Mutations in a nanobody modelled against Elizabethkingia single-stranded DNA-binding protein

The target is single-stranded DNA-binding protein from Elizabethkingia: MEKTNRIYLSGEIIADVDFSCESCAIAWVKLETIDSFVDEAGEEYSTVQDHNLVAVGNIAEIFKNFLLKGMKIQVWGKLAYHSYKEGDKDLRHVSIHVEKVKY

The starting nanobody, numbered sequentially like the target, is: QVQLQESGGGLVQAGGSLRLSCAASGNIDSDSPSGWYRQAPGKEREFVAGIAPSGSTNYADSVKGRFTISRDNAKNTVYLQMNSLKPEDTAVYYCAVFVYEEGEGSEYYKYWGQGTQVTVSS

Co-folded model of the target and the binder:
Amino acid sequence: MEKTNRIYLSGEIIADVDFSCESCAIAWVKLETIDSFVDEAGEEYSTVQDHNLVAVGNIAEIFKNFLLKGMKIQVWGKLAYHSYKEGDKDLRHVSIHVEKVKY
Amino acid sequence: QVQLQESGGGLVQAGGSLRLSCAASGNIDSDSPSGWYRQAPGKEREFVAGIAPSGSTNYADSVKGRFTISRDNAKNTVYLQMNSLKPEDTAVYYCAVFVYEEGEGSEYYKYWGQGTQVTVSS
């Protein structure tokens, strides 16, 4: 059985794409998704979540030059965890490393 | 394999207009973003205008309001209408397309045309 790390999201870009390294071509993107569910009483609820997307290389250039705040997109990628220190605290955050985008 | 052919360049006086065309052939799908870049003598190649498959457009600040990118999907062609041309627009203009290719480490490849010279005389 092969171990897998695959993720699909469909959502809206909610901030200007942050392209912070010209020489390494890295883009940071915030994507909003909305999840809906119905409780036992039949009441509908929704949850808004913001996702951190990271793209490198040609995908980063696509985000920088072709994808704008307010656009609705589909992304495929994988989860990546990054550990770092902030003062004396050990912190961990998650991002989605984008492999494919449709818009 | 993707092949791109630019046309429509030439010599024009300042304040004039030109329309560039980029005809694409080969294995291009509808999800391929397309755009125009330019390279002036002694400078690095820079982004000029892009059009997403959705039709959304983006422009470099230096050309915003003067240049218009458009696409004809039936002809697989991307256009750049350049109005109010200035001498600083003088450059070789390149068409680029990003194509997602599966089965070989699935990733986006960037393809370029050979370029077309635009010269704006003062």

All structures and effects on binding described here are computed predictions, not laboratory measurements.

The first design carries D31N+S56V. Binder D31 in CDR1 forms a salt bridge with target K102, and S56 in CDR2 grazes target M71. The change seems to do little to predicted binding, and the starting sequence remains the working design. N31 still lies against K102 but loses the charge pairing, while V56 meets target L68. The loss and gain may cancel, or both may be minor.

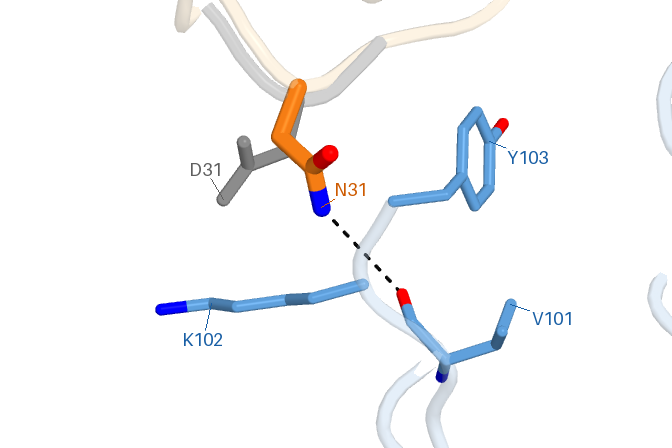
D31N beside target V101, K102 and Y103, with the old side chain in gray, the new in orange and target residues in blue. Each close-up shows one of several predicted models, with close polar atoms joined by dashes; the text counts only contacts that most of the models share.

In P33L+T57A, the CDR1 proline rests on target I62, F66 and Y103, and the CDR2 threonine only brushes target L68. Checked in silico, the pair looks like an upgrade, and it becomes the working design. L33 keeps the proline's partners, A57 stays marginal, and binder F47 now reaches F66. Leucine may fill this hydrophobic patch better, although the mutations are not separated.

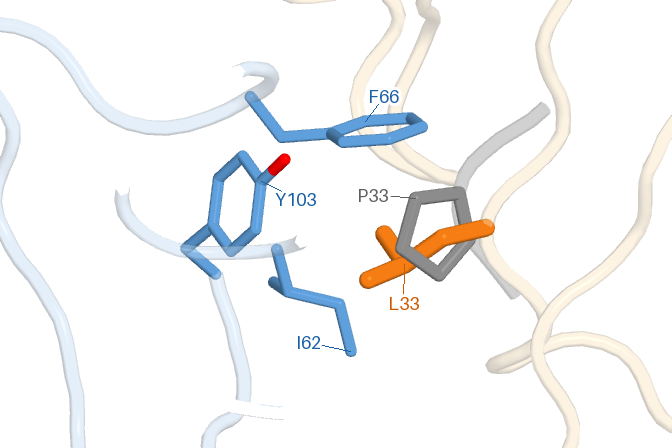
P33L with target I62, F66 and Y103.

F98D+K110R alters CDR3, where F98 lies along the target helix at N58, E61, I62 and F66, and K110 pairs with target E61. With both installed, the nanobody is predicted to be a far inferior binder, and the pair is dropped. No reliable binding arrangement emerges. Aspartate would put a negative charge beside E61 and remove a hydrophobic ring, a plausible cause, but K110R may contribute.

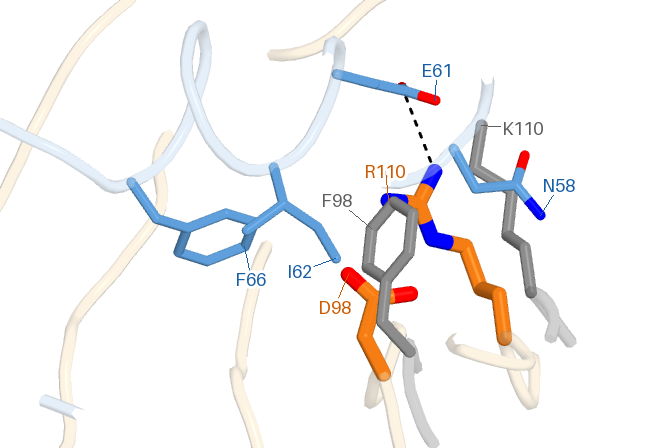
F98D+K110R with target N58, E61, I62 and F66.

S54D replaces a CDR2 serine that skims target Y103. Predicted affinity is essentially unaltered, so the serine stays. D54 makes only glancing contact with target M71, suggesting a peripheral position. Nearby, binder D31 trades its salt bridge for a backbone hydrogen bond to Y103.

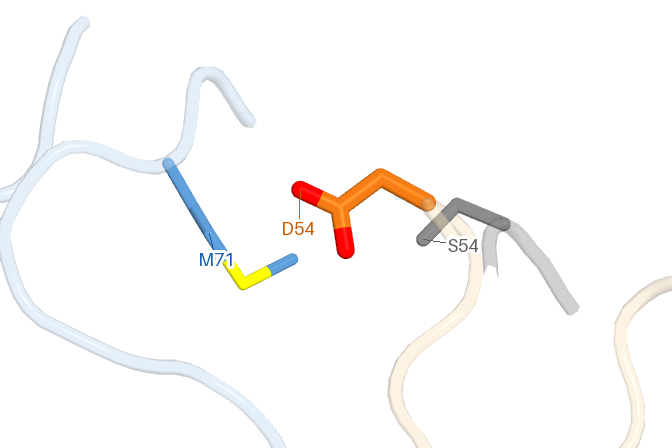
S54D near target M71, with the old binder superimposed on the new pose.

Y109F removes the hydroxyl from a CDR3 tyrosine that hardly meets target N58. The modelled interaction is undisturbed, and the mutation is not kept. F109 is just as marginal, so the hydroxyl probably contributes little.

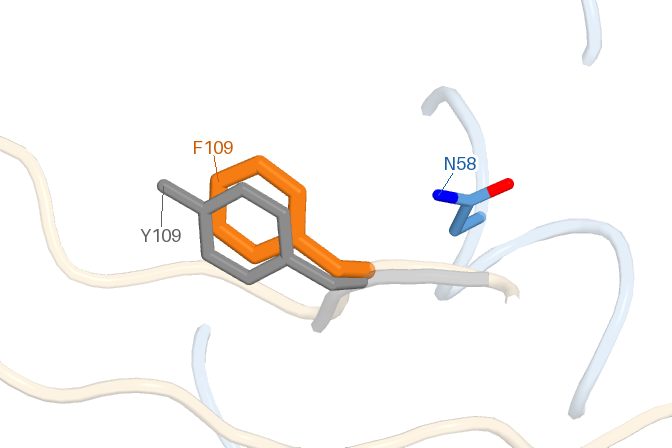
Y109F near target N58.

G35R puts a long, charged side chain on a CDR1 glycine in faint contact with target F66. The change seems to hurt predicted binding severely and is discarded. The model cannot place this nanobody on the target with confidence, perhaps because there is no room for arginine against the helix.

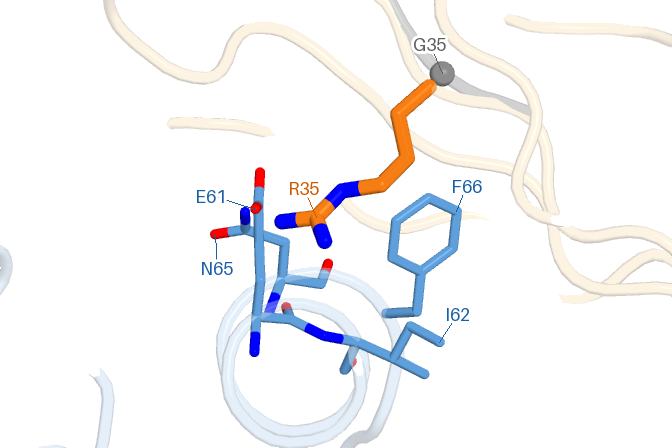
G35R with target E61, I62, N65 and F66, the variant superimposed on the earlier design's pose.

S34M changes the neighbouring serine, also at the fringe of target F66. In silico it looks like an upgrade, and it joins the working design. M34 still has little contact with the target, although binder S56 now settles against target M71. The contacts do not explain the gain; an indirect effect on loop shape is possible.

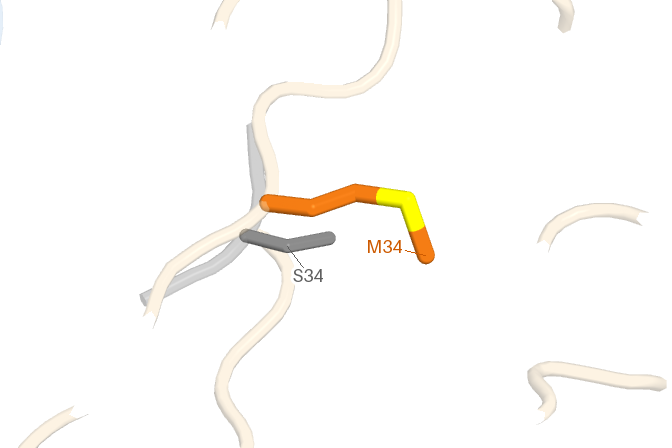
S34M, with no target residue close enough to be drawn.

Y108R replaces a CDR3 tyrosine that lies against target I59, I62 and K100, hydrogen-bonds to the backbone of target V101, and binds target N58 through its own backbone. With arginine installed, the design is expected to be a much poorer binder and is set aside. R108 keeps those hydrogen bonds and the I62 contact, and bonds to target Y103, but leaves I59 and K100. A flexible cation probably fits poorly between isoleucines and a lysine.

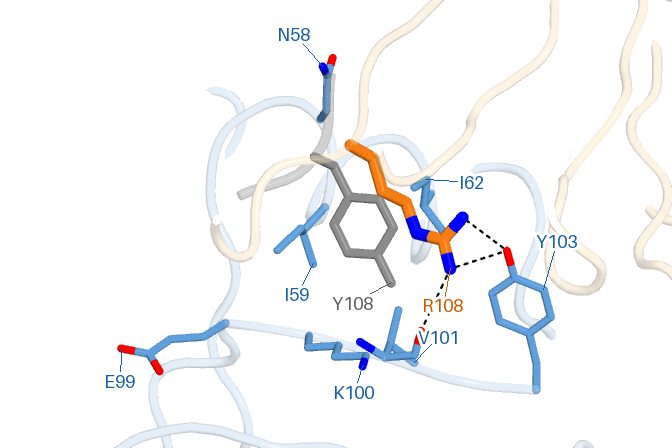
Y108R with target N58, I59, I62, K100, V101 and Y103.

G35P+Y100F changes the glycine bordering target F66 and the CDR3 tyrosine resting on target K100. Predicted affinity is compromised, and neither mutation is retained. F100 preserves the K100 contact, while P35 presses on F66 and binder F47 loses that residue. Crowding by proline would agree with G35R, but the missing hydroxyl cannot be excluded as a cause.

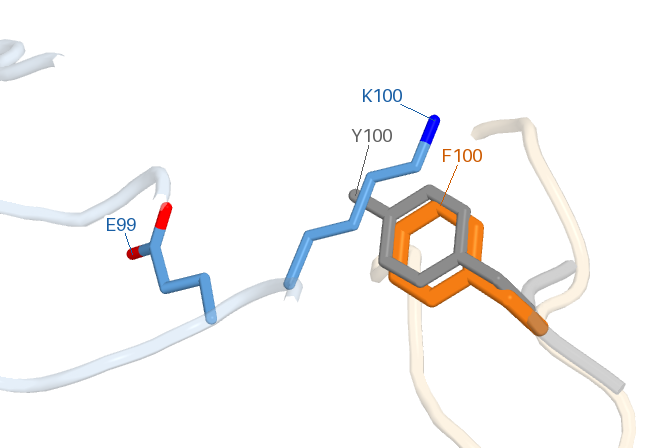
Y100F with target E99 and K100.

L33I changes the branching of the side chain that covers target I62, F66 and Y103. The computed interaction is about as strong as before, so leucine remains. I33 meets the same partners, suggesting that the patch accepts either aliphatic shape.

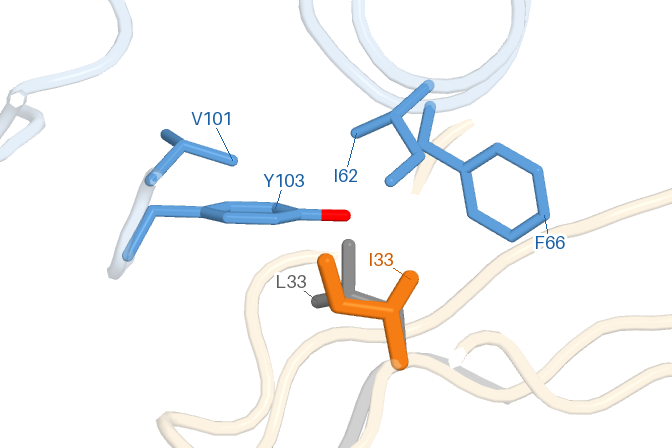
L33I with target I62, F66, V101 and Y103.

S54F revisits the CDR2 serine, which in the current working design hydrogen-bonds to the backbone of target Y103. The change seems to make little predicted difference and is not adopted. F54 finds no lasting partner, while neighbouring contacts reshuffle and binder D31 bonds to Y103. As with S54D, the serine appears dispensable.

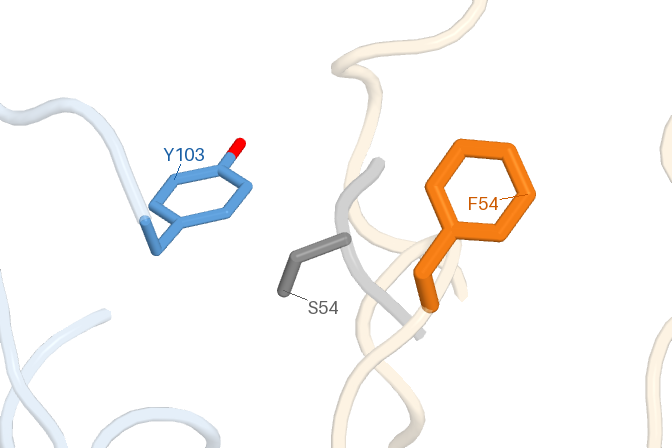
S54F near target Y103.

F98H+Y108W exchanges two CDR3 rings: F98, on target N58, E61, I62 and F66, and Y108, between the target helix and the strand bearing K100 and V101. Checked in silico, this looks like a large downgrade and is not carried forward. H98 loses target N58. W108 touches I59, I62, V101 and Y103 but gives up K100 and the hydrogen bond to V101. Either histidine's polarity or tryptophan's bulk and lack of a hydroxyl could be responsible.

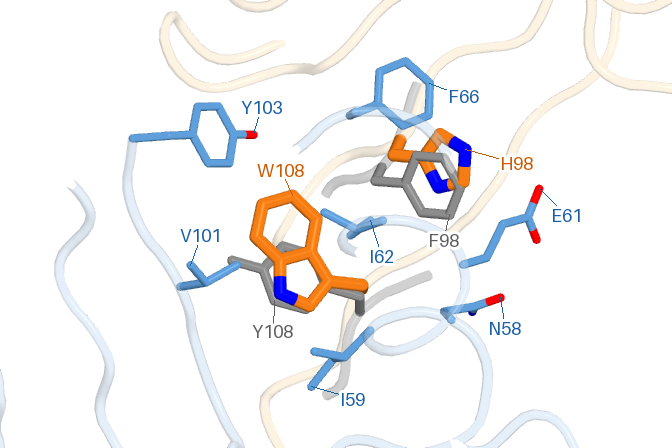
F98H+Y108W with target N58, I59, E61, I62, F66, V101 and Y103.

A52I enlarges a CDR2 alanine that sits against target Y103. With isoleucine installed, the nanobody is predicted to be a superior binder, and it becomes the working design. I52 spans both F66 and Y103, probably filling hydrophobic space that alanine leaves open. Binder D31 and P53 also engage Y103, and binder E102 pairs with target K100, while binder F47 and S56 lose contacts.

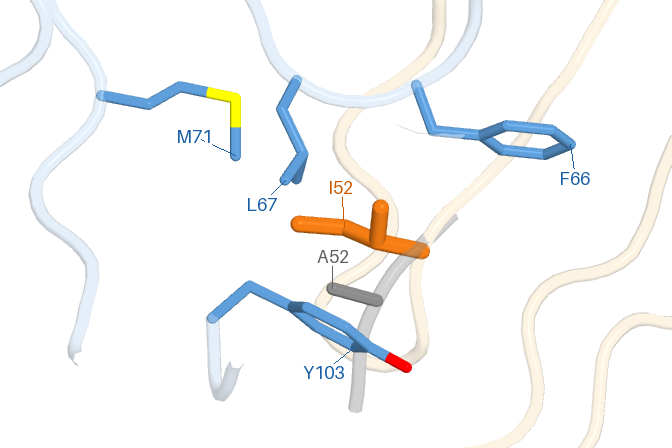
A52I with target F66, L67, M71 and Y103.

G35N gives the glycine at the edge of target F66 a small polar side chain. Predicted affinity is heavily compromised, so glycine is kept. N35 lies against F66, and binder Y37 no longer packs against target E61. Together with the arginine and proline designs, this suggests that the helix approaches too closely to accommodate these side chains.

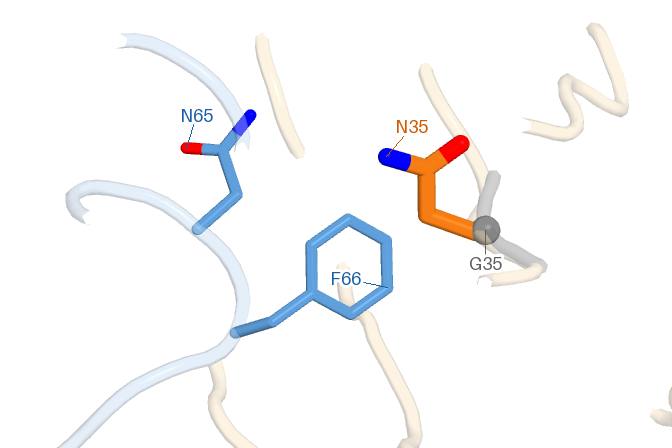
G35N with target N65 and F66.

N58K changes binder N58 in CDR2, which touches target N65 and L68 and hydrogen-bonds to the N65 backbone. The modelled interaction is neither reinforced nor undermined appreciably, and asparagine stays. K58 bonds instead to the backbone of target K64 and L67, while touching K64, N65 and L68. The end of the helix apparently accepts either hydrogen-bond donor.

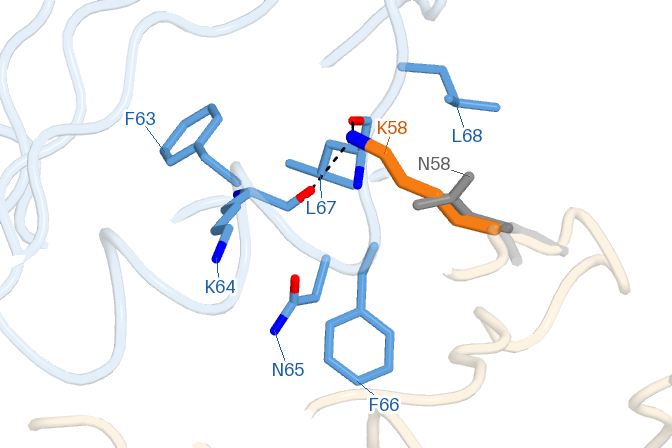
Binder N58K with target K64, N65, L67 and L68.

F98Y adds a hydroxyl to the ring lying on target N58, E61, I62 and F66. The change seems to leave predicted binding where it was and is not taken up. Y98 keeps these contacts and hydrogen-bonds to E61, but binder framework residue Y37 loses its hold on that glutamate. One tyrosine probably just substitutes for the other.

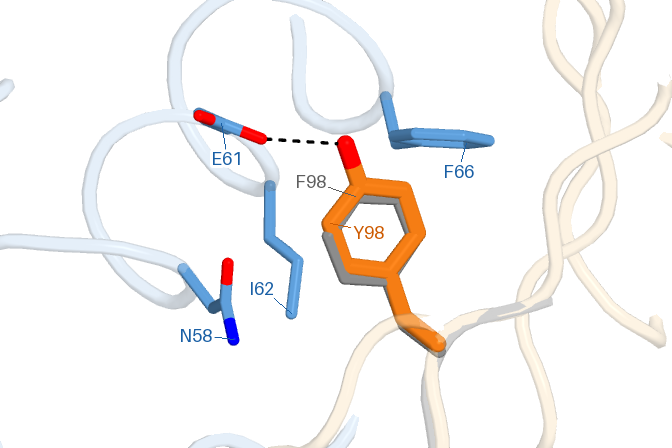
F98Y with target N58, E61, I62 and F66.

Y109K places a charge at the CDR3 position that grazes target N58. In silico it looks like a wash, and the working design is unchanged. K109 remains at the margin, which, like Y109F, suggests that this side chain matters little to the interface.

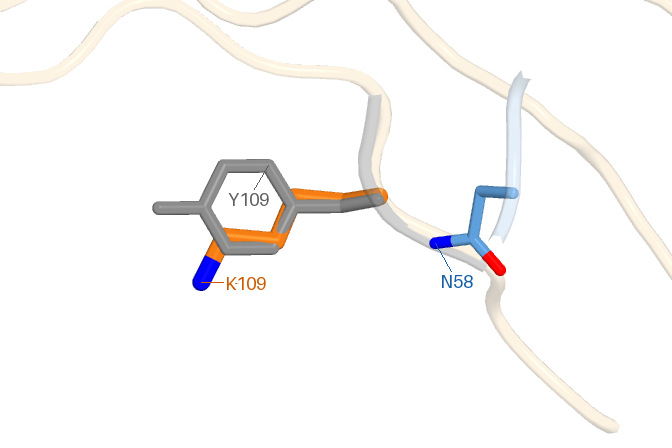
Y109K near target N58.

The best design overall carries P33L+S34M+A52I+T57A. It is predicted to bind far better than the starting nanobody, with a confidently modelled interface. Its sequence is: QVQLQESGGGLVQAGGSLRLSCAASGNIDSDSLMGWYRQAPGKEREFVAGIIPSGSANYADSVKGRFTISRDNAKNTVYLQMNSLKPEDTAVYYCAVFVYEEGEGSEYYKYWGQGTQVTVSS

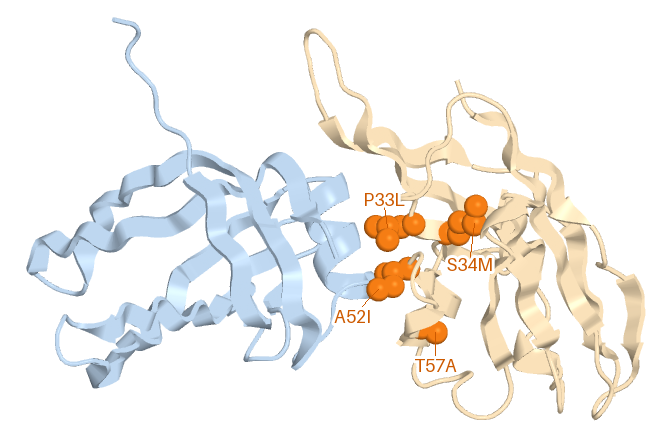
The final complex, with the target in pale blue, the binder in pale orange and side chains that differ from the start as orange spheres.

For this target, the predictions favor hydrophobic coverage of I62, F66 and Y103. On the binder, that means leucine or isoleucine at 33, isoleucine rather than alanine at 52, and phenylalanine or tyrosine at 98. Tyrosine is preferred at binder 108, where it combines packing on the helix with a hydrogen bond to the target V101 backbone. Methionine at binder 34 is also favored, for reasons the contacts leave unclear.

Polar contacts surround this core. Binder Y37 and K110 engage target E61, binder D31 and E102 pair with target K102 and K100, and binder 58 can offer either asparagine or lysine to the backbone at the helix end. The individual value of the salt bridges is not established. Binder positions 54 and 109 tolerate varied side chains without predicted gain. The predictions argue against replacing G35 or putting arginine at 108 and, less certainly because those mutations come in pairs, against aspartate or histidine at 98 and tryptophan at 108.